# Shaping a nanobody against a Brucella NTF2 family protein

The target is a nuclear transport factor 2 (NTF2) family protein from Brucella, or possibly one domain of it.

Target sequence: MNVETFLQADRLRHDAFIAGDTDVLNRLMADECLYIHTTGNIDRKDELINKIASRALIYHAIENSVDHAILYENNTAIIAGRLRMSLERTGIPAAVHIRYCCAWKHDTTGPQMISWQSTPLAAS

The site combines a helical stretch from Thr5 to Asp15, a patch from Asp21 to Leu28, and a turn from His106 to Pro111. The binder is a 113-residue nanobody, numbered sequentially rather than by an antibody scheme.

Starting nanobody: DVQLQASGGGSVQAGGSLRLSCVASQNITDLLYMGWYRQVPGSQRERVALILFADIFYAGSVEGRFTISRDNAKNSIYLQMNNLKPEDSAVYYCRAYLDGAYWGQGTQVTVSS

In silico complex, binder last:
Amino acid sequence: MNVETFLQADRLRHDAFIAGDTDVLNRLMADECLYIHTTGNIDRKDELINKIASRALIYHAIENSVDHAILYENNTAIIAGRLRMSLERTGIPAAVHIRYCCAWKHDTTGPQMISWQSTPLAAS
Amino acid sequence: DVQLQASGGGSVQAGGSLRLSCVASQNITDLLYMGWYRQVPGSQRERVALILFADIFYAGSVEGRFTISRDNAKNSIYLQMNNLKPEDSAVYYCRAYLDGAYWGQGTQVTVSS
């Protein structure tokens, strides 16, 4: 497994968030995934996907800049970067600028994200 | 800068078959995502079939009738459409994802009753 496979998967995950594409999200997120939002809330995989499917959580735009991509033994990657996002939470719009760190595993069926965490960045 | 060229559309009677082809300008071996979408005028494009890494997904309305496949040596993906119905009439687009989404030109499929 090379790092570009994980980077492609991460780009697809962002696109699937914007499209509300739950089939792709179910494939790209591990069942054990811990998704920590900028608000500090943690969603498990099914909780996050249900919010997207119901449109309680809508992503309108994501601008991603990857700062680091680190491949670890066997099939684990850590990706860190920055996002500028516009989204809605239960109909309330938000714009966020964050530093993120996420972890990916690769099994025989392909890459899956196992964790996501973000920290708000100061106004730039 | 992936260019996609879709072909194979046409007119058939209900119950007929068509095979769509989509040729990419670049090597597709390492792409995780390739799929087919369709659009009826006035509606948004809907995903019909998708190859995502080792998995294949179909829209419920076409499952069992349509088959997506890829041939990396020919830089191509295909959509075999069997038992076509009038509601399958649409412009069909192939899609690939690399650093963003890339779309082929549409190919018209028309199914008459």
């Amino acid at each position: 497994m090379n790092v570009e496979t994980f980077l492609q998967a991460d780009r697809l995950r962002h696109d699937a968030f914007i499209a509300g594409d739950t089939d792709v999200l179910n494939r790209l997120m591990a069942d054990e995934c811990l998704y920590i939002h900028t608000t500090g809330n943690i969603d498990r995989k099914d909780e996050l996907i249900n919010k997207i499917a119901s449109r309680a959580l809508i992503y309108h735009a994501i601008e991603n800049s990857v700062d680091h991509a680190i491949l670890y033994e066997n099939n684990t990657a850590i990706i860190a970067g920055r996002l500028r996002m516009s989204l809605e939470r239960t109909g309330i719009p938000a714009a966020v600028h964050i530093r993120y760190c996420c972890a990916w595993k690769h099994d025989t069926t392909g890459p899956q994200m196992i964790s996501w965490q973000s920290t708000p960045l100061a106004a730039s | 800068d992936v260019q996609l060229q879709a072909s194979g559309g046409g007119s058939v009677q209900a119950g007929g078959s068509l095979r769509l082809s989509c040729v990419a300008s670049q090597n597709i071996t390492d792409l995780l995502y390739m799929g087919w979408y369709r659009q009826v005028p006035g509606s948004q494009r809907e995903r019909v079939a998708l190859i995502l890494f080792a998995d294949i997904f179909y829209a419920g309305s076409v499952e069992g009738r349509f088959t997506i496949s890829r041939d990396n040596a020919k830089n191509s993906i295909y959509l075999q459409m069997n038992n076509l119905k009038p509601e399958d009439s649409a412009v069909y687009y192939c899609r690939a994802y690399l650093d963003g989404a890339y779309w082929g030109q549409g190919t018209q499929v028309t199914v008459s009753s």

All structures and binding effects here come from computation, not experiment. Each mutant is compared with its parent, the best design so far.

## CDR1 and CDR3 along the helix

Think of L32P+F53L+Y97W as a large downgrade to predicted binding. In the parent, the binder's Leu32 and Tyr97 cover the target helix, and its Phe53 rests on the turn. The mutant has no reliable pose. Proline restricts the backbone, leucine removes an aromatic ring and tryptophan adds bulk, so any of them could be responsible.

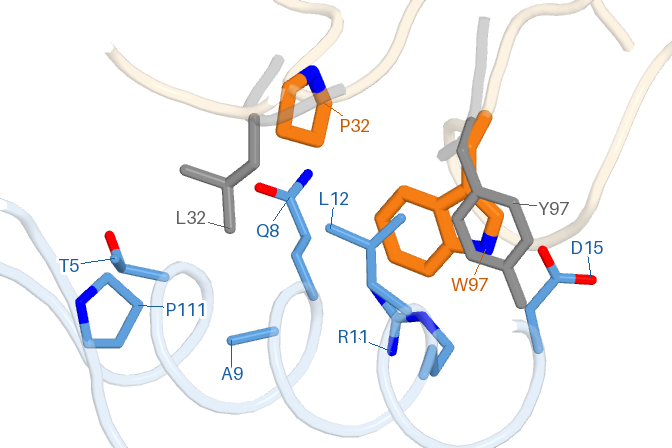
Y97W and L32P near target Gln8, Arg11 and Leu12, with old side chains gray, new ones orange and target residues blue. In every panel, a dashed line is a polar contact in that particular model; the text counts only contacts that most of the models share.

L31N+L50K+L98W is predicted to make the nanobody bind far worse. Its Leu31 and Leu50 only graze the target, while Leu98 hydrogen-bonds to target Arg11 through its backbone. These sparse contacts do not explain why the mutant finds no dependable pose.

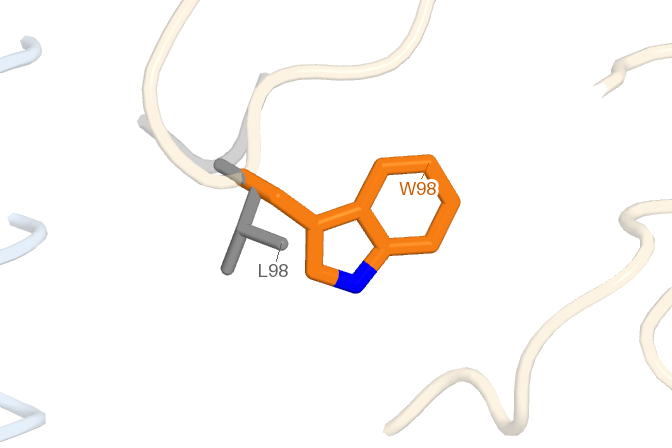
L98W laid onto the parent's pose, with no target residue close enough to draw.

Between L32N+L52I+Y97N and the parent, the predicted advantage goes to the mutant. The binder's Asn32 merely brushes target Thr5, and Asn97 trades tyrosine's broad contact for packing and a backbone hydrogen bond at target Gln8. Ile52 keeps target Arg27 and exchanges Val24 for Leu12.

Several polar contacts disappear, but the binder's Phe53, Phe57 and Leu98 gain packing on target Thr5, Arg27 and Leu12, respectively. Smaller side chains may let the loops settle differently. All three substitutions carry forward.

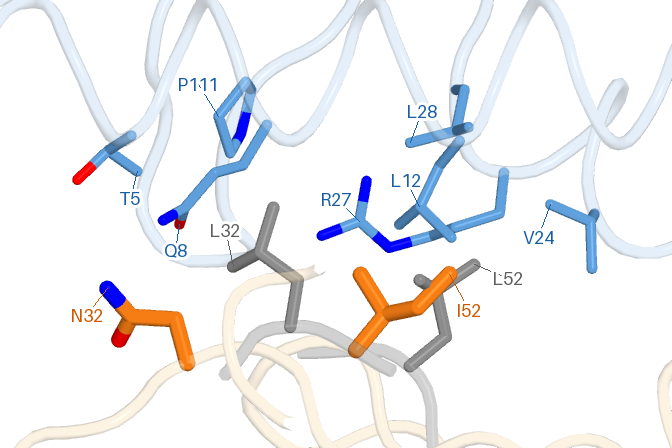
L32N and L52I near target Thr5, Gln8, Leu12, Val24 and Arg27.

## The binder's loops around Leu12 and Arg27 of the target

Count I52V+N97T as a downgrade in modelled binding. The binder's Val52, one carbon shorter, keeps target Leu12 but no longer reaches Arg27. Thr97 touches target Gln8 and Arg11 without the backbone hydrogen bond. A new salt bridge from binder Arg95 to target Asp15 apparently cannot compensate.

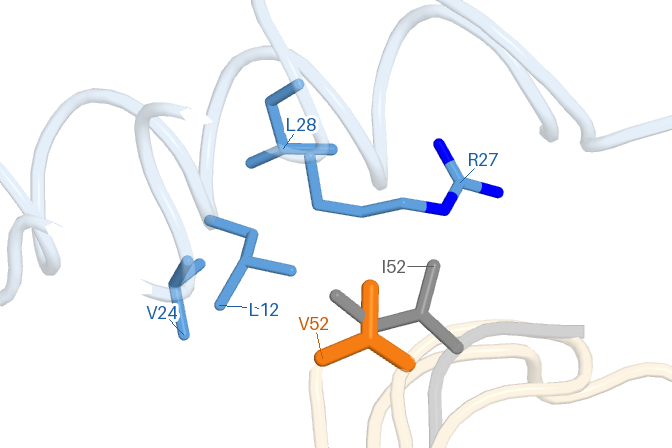
I52V among target Leu12, Val24, Arg27 and Leu28.

With F53H+D55E+N97H, the nanobody is expected to bind far worse. The parent's Phe53 lies against target Met1, Thr5, Gly110 and Pro111, a surface that may suit polar histidine poorly. Glu55 lengthens the side chain that pairs with target Arg27, and His97 puts a ring beside target Gln8. No convincing pose emerges.

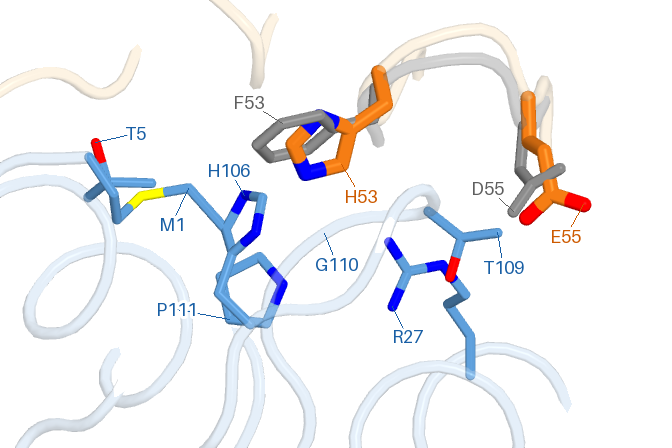
F53H and D55E laid onto the parent's pose near target Thr5, Arg27 and Pro111.

Set L50I+F53L+L98Y against the parent, and the prediction strongly favors the parent. The binder's Leu50 and Leu98 both contact target Leu12 beforehand, and afterward the pose is uncertain. All three replacements can make nonpolar contacts, which suggests that shape matters as well as hydrophobicity.

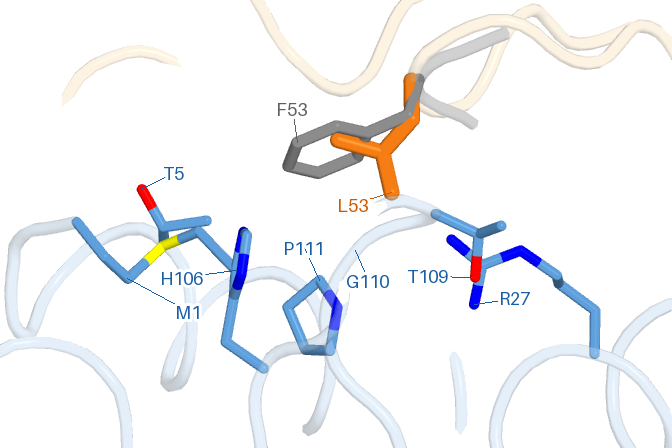
F53L laid onto the parent's pose near target Met1, Thr5 and Pro111.

Think of Y33L+N97H+L98Y as a steep drop in predicted binding. The parent's Tyr33 covers target Gln8, Ala9 and Leu12 and hydrogen-bonds to the backbone of Thr5. Leucine cannot make that side-chain bond, and the two new CDR3 rings may crowd the helix. The model cannot place this mutant reliably.

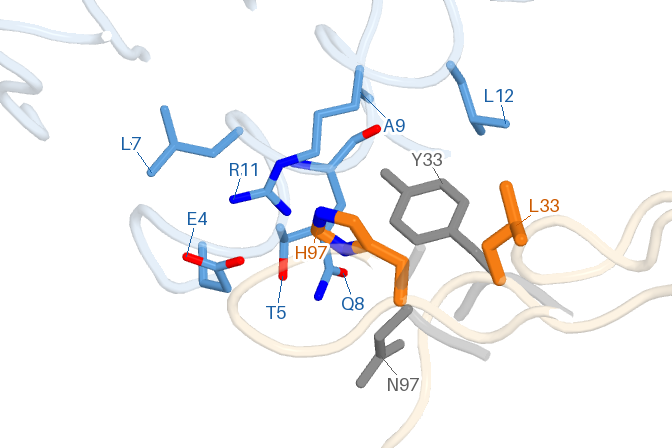
N97H and Y33L laid onto the parent's pose near target Thr5, Gln8 and Leu12.

D55P+D99N leaves the nanobody binding far worse in the model, with no trustworthy pose. Proline removes the binder's salt bridge to target Arg27 and constrains CDR2. That is the likelier cause, since binder Asp99 has no steady target contact, though an indirect effect remains possible.

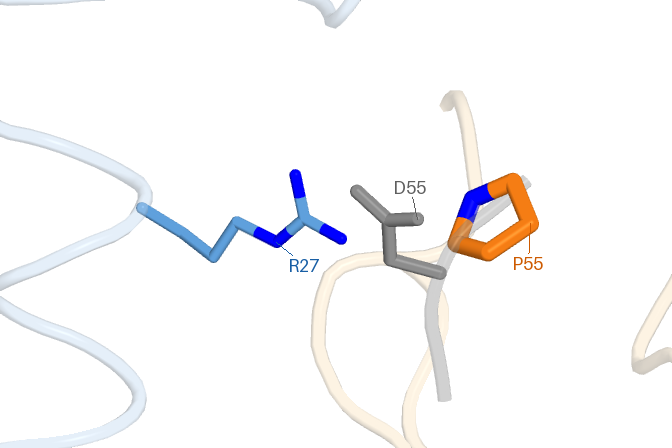
D55P beside target Arg27.

Comparing Y33M+D55Y+G100E with the parent gives the parent a wide predicted lead. The binder loses its Tyr33 hydroxyl and the Asp55 charge facing target Arg27, while Glu100 replaces a flexible glycine that makes no steady contact. Without a settled pose, the cause stays open.

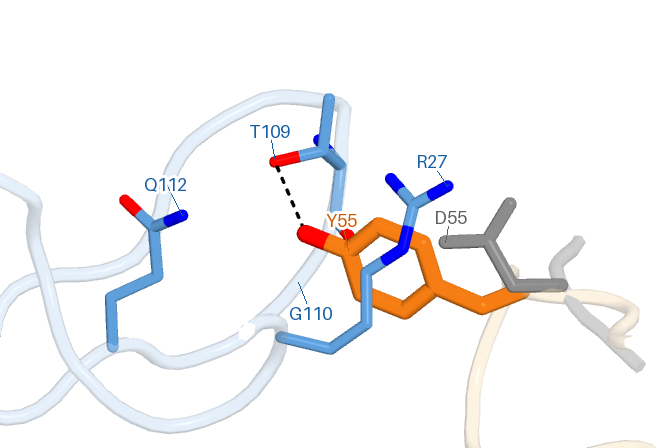
D55Y near target Arg27, Thr109 and Gly110.

Read L50W+F53S+D99Y as a large computed downgrade, again without a credible pose. Serine gives up most of the surface that binder Phe53 offers target Thr5 and Pro111, and Trp50 may be too bulky beside target Leu12. Tyr99 replaces a residue with no steady contact.

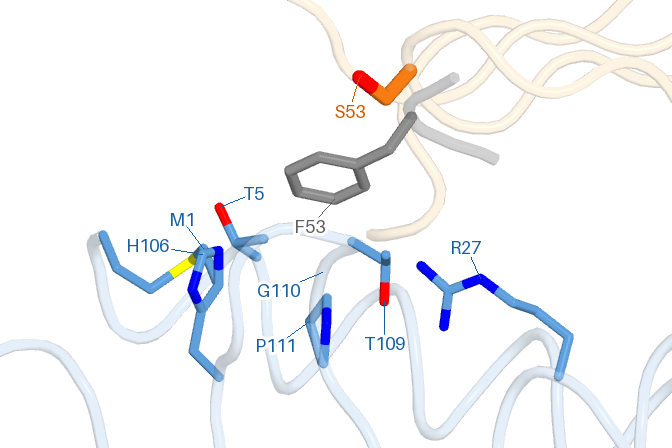
F53S laid onto the parent's pose near target Thr5, Gly110 and Pro111.

## The Asp23 to Leu28 patch

T29G+F57I is predicted to make the nanobody bind better. Its Ile57 keeps phenylalanine's contacts with target Asp23 and Arg27, and position 29 has no steady contact before or after. The changes appear elsewhere: binder Ile52 moves from target Leu12 to Val24, Phe53 gains Leu28, and Asn97 replaces Leu98 against Leu12. A slimmer side chain or a more flexible CDR1 may permit this repacking. Both substitutions join the parent.

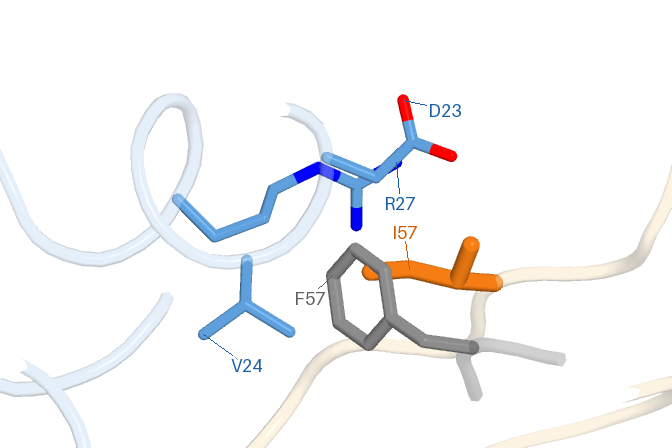
F57I against target Asp23, Val24 and Arg27.

Between Y33I+I56E+I57Y and the parent, predicted binding favors the parent by far. The binder's Ile33 keeps target Leu12 and adds Gln8, but Glu56 loses a faint contact with target Arg27 and Tyr57 loses Asp23. Despite some new contacts nearby, binder Ile52 leaves target Leu28, and Phe53 leaves Ala9 and Leu12. Disturbing this nonpolar cluster plausibly outweighs the gains.

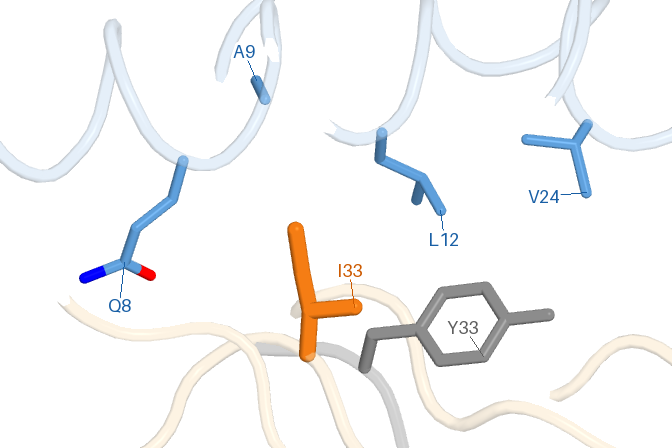
Y33I near target Gln8, Ala9, Leu12 and Val24.

## The His106 to Pro111 turn and the neighboring helix

Think of D30V+A54E+D55N as an upgrade to predicted binding. The binder's Ala54 packs on target Thr109 and shares a backbone hydrogen bond with it. Glu54 instead hydrogen-bonds to target His106 and packs on Thr109 and Gly110. Asn55 gives up the salt bridge to target Arg27 but still packs there, and its neutral amide suits a new hydrogen bond to the Thr109 backbone.

Val30 loses a faint contact with target Gln8, while the backbones of binder Gly29 and Ile56 gain bonds to Gln8 and Arg27, respectively. This wider network may explain the gain, and all three substitutions are kept.

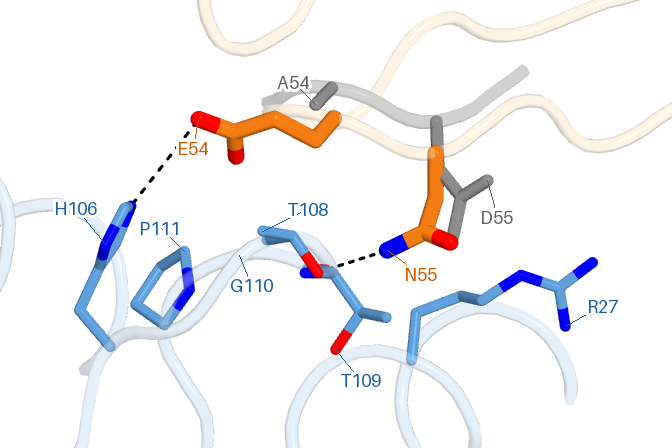
A54E and D55N near target Arg27, His106, Thr109 and Gly110.

Y33V+I56P is expected to make the nanobody bind far worse, and it yields no reliable pose. Valine has less reach toward target Leu12 than binder Tyr33. Proline lacks a backbone NH and could distort the segment where binder Ile56 hydrogen-bonds to target Arg27.

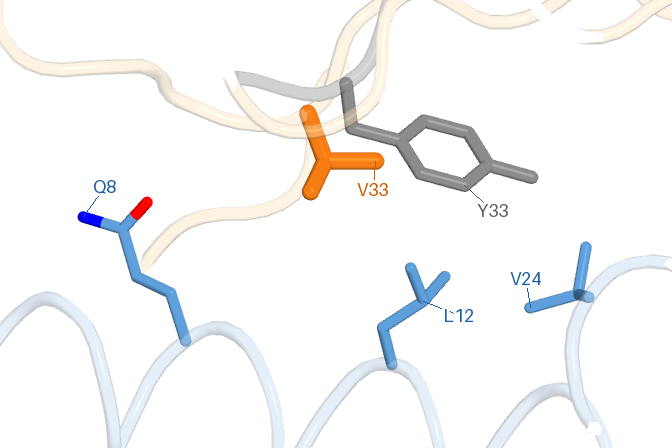
Y33V near target Gln8, Leu12 and Val24.

For G29T+E54L versus the parent, the computed advantage stays with the parent. The binder's Leu54 packs along target Thr108 to Gly110 but cannot hydrogen-bond to His106. The backbone bond to target Gln8 passes from binder position 29 to Val30. Binder Asn97 also loses its bonds to target Gln8 and Asp15, and Ile52 loses Arg27. Extra packing seems a poor exchange for these contacts.

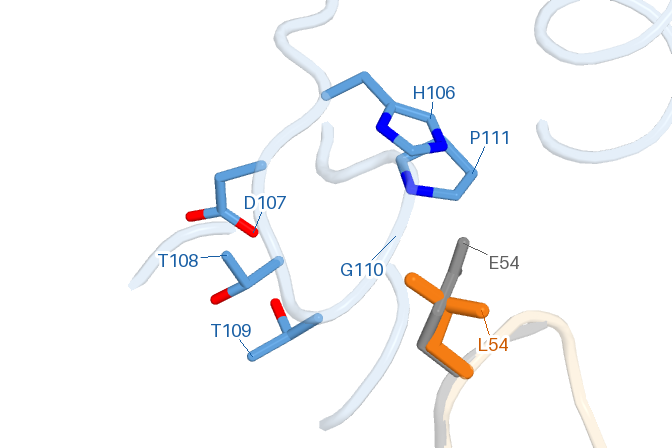
E54L beside target His106, Thr108, Thr109 and Gly110.

Count Y33G+D99P as a large downgrade in predicted binding. Without a side chain, binder Gly33 only skims target Gln8 and Leu12, while Pro99 grazes target Arg11 as aspartate does. The binder also loses Ile52's packing on Arg27, Glu54's bond to His106 and Asn97's bond to Gln8. Removing the ring or stiffening CDR3 may shift the whole interface.

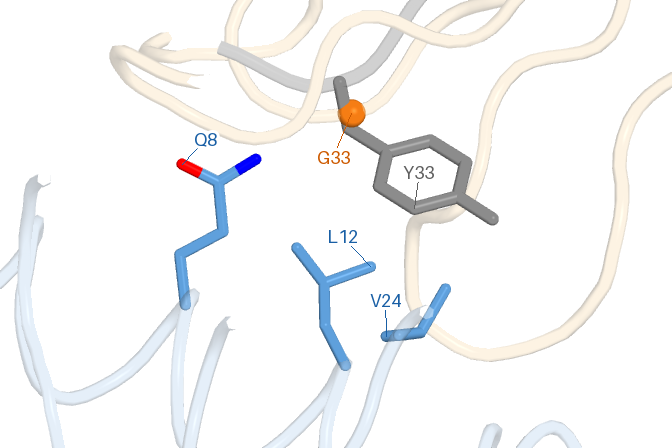
Y33G near target Gln8, Leu12 and Val24.

## What this target wants

The best design carries T29G+D30V+L32N+L52I+A54E+D55N+F57I+Y97N. It has a confidently modelled interface and is predicted to bind far better than the start.

Final nanobody: DVQLQASGGGSVQAGGSLRLSCVASQNIGVLNYMGWYRQVPGSQRERVALIIFENIIYAGSVEGRFTISRDNAKNSIYLQMNNLKPEDSAVYYCRANLDGAYWGQGTQVTVSS

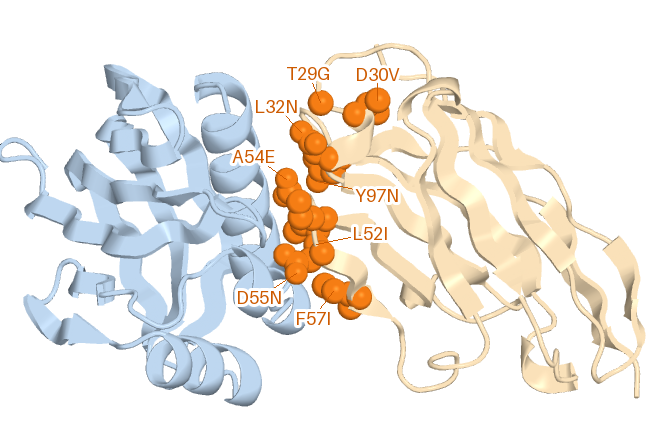
The final complex, with the target pale blue, the binder pale orange and side chains that differ from the start as orange spheres.

The predictions favor a nonpolar center. Binder Phe53 spans target Thr5, Gln8, Ala9, Leu12, Leu28 and Pro111, and Tyr33 covers Leu12. Every mutant replacing either ring fares far worse. Isoleucines at binder positions 52 and 57 cover the patch around target Val24 and Arg27.

Around that center, the predictions favor hydrogen bonds. Binder Gly29, Asn32 and Asn97 engage target Gln8, with Asn97 also reaching Asp15. Binder Glu54 and Asn55 hold target His106 and Thr109, while the backbones of Ile56 and Leu98 hold Arg27 and Arg11. The binder's framework Arg47 forms salt bridges with target Asp21 and Asp23.

The predictions discourage prolines in these loops, rings at binder positions 97 and 98, and replacing Leu50. Because substitutions are always tested in groups, these preferences are inferences from combinations, and none is established for a single residue.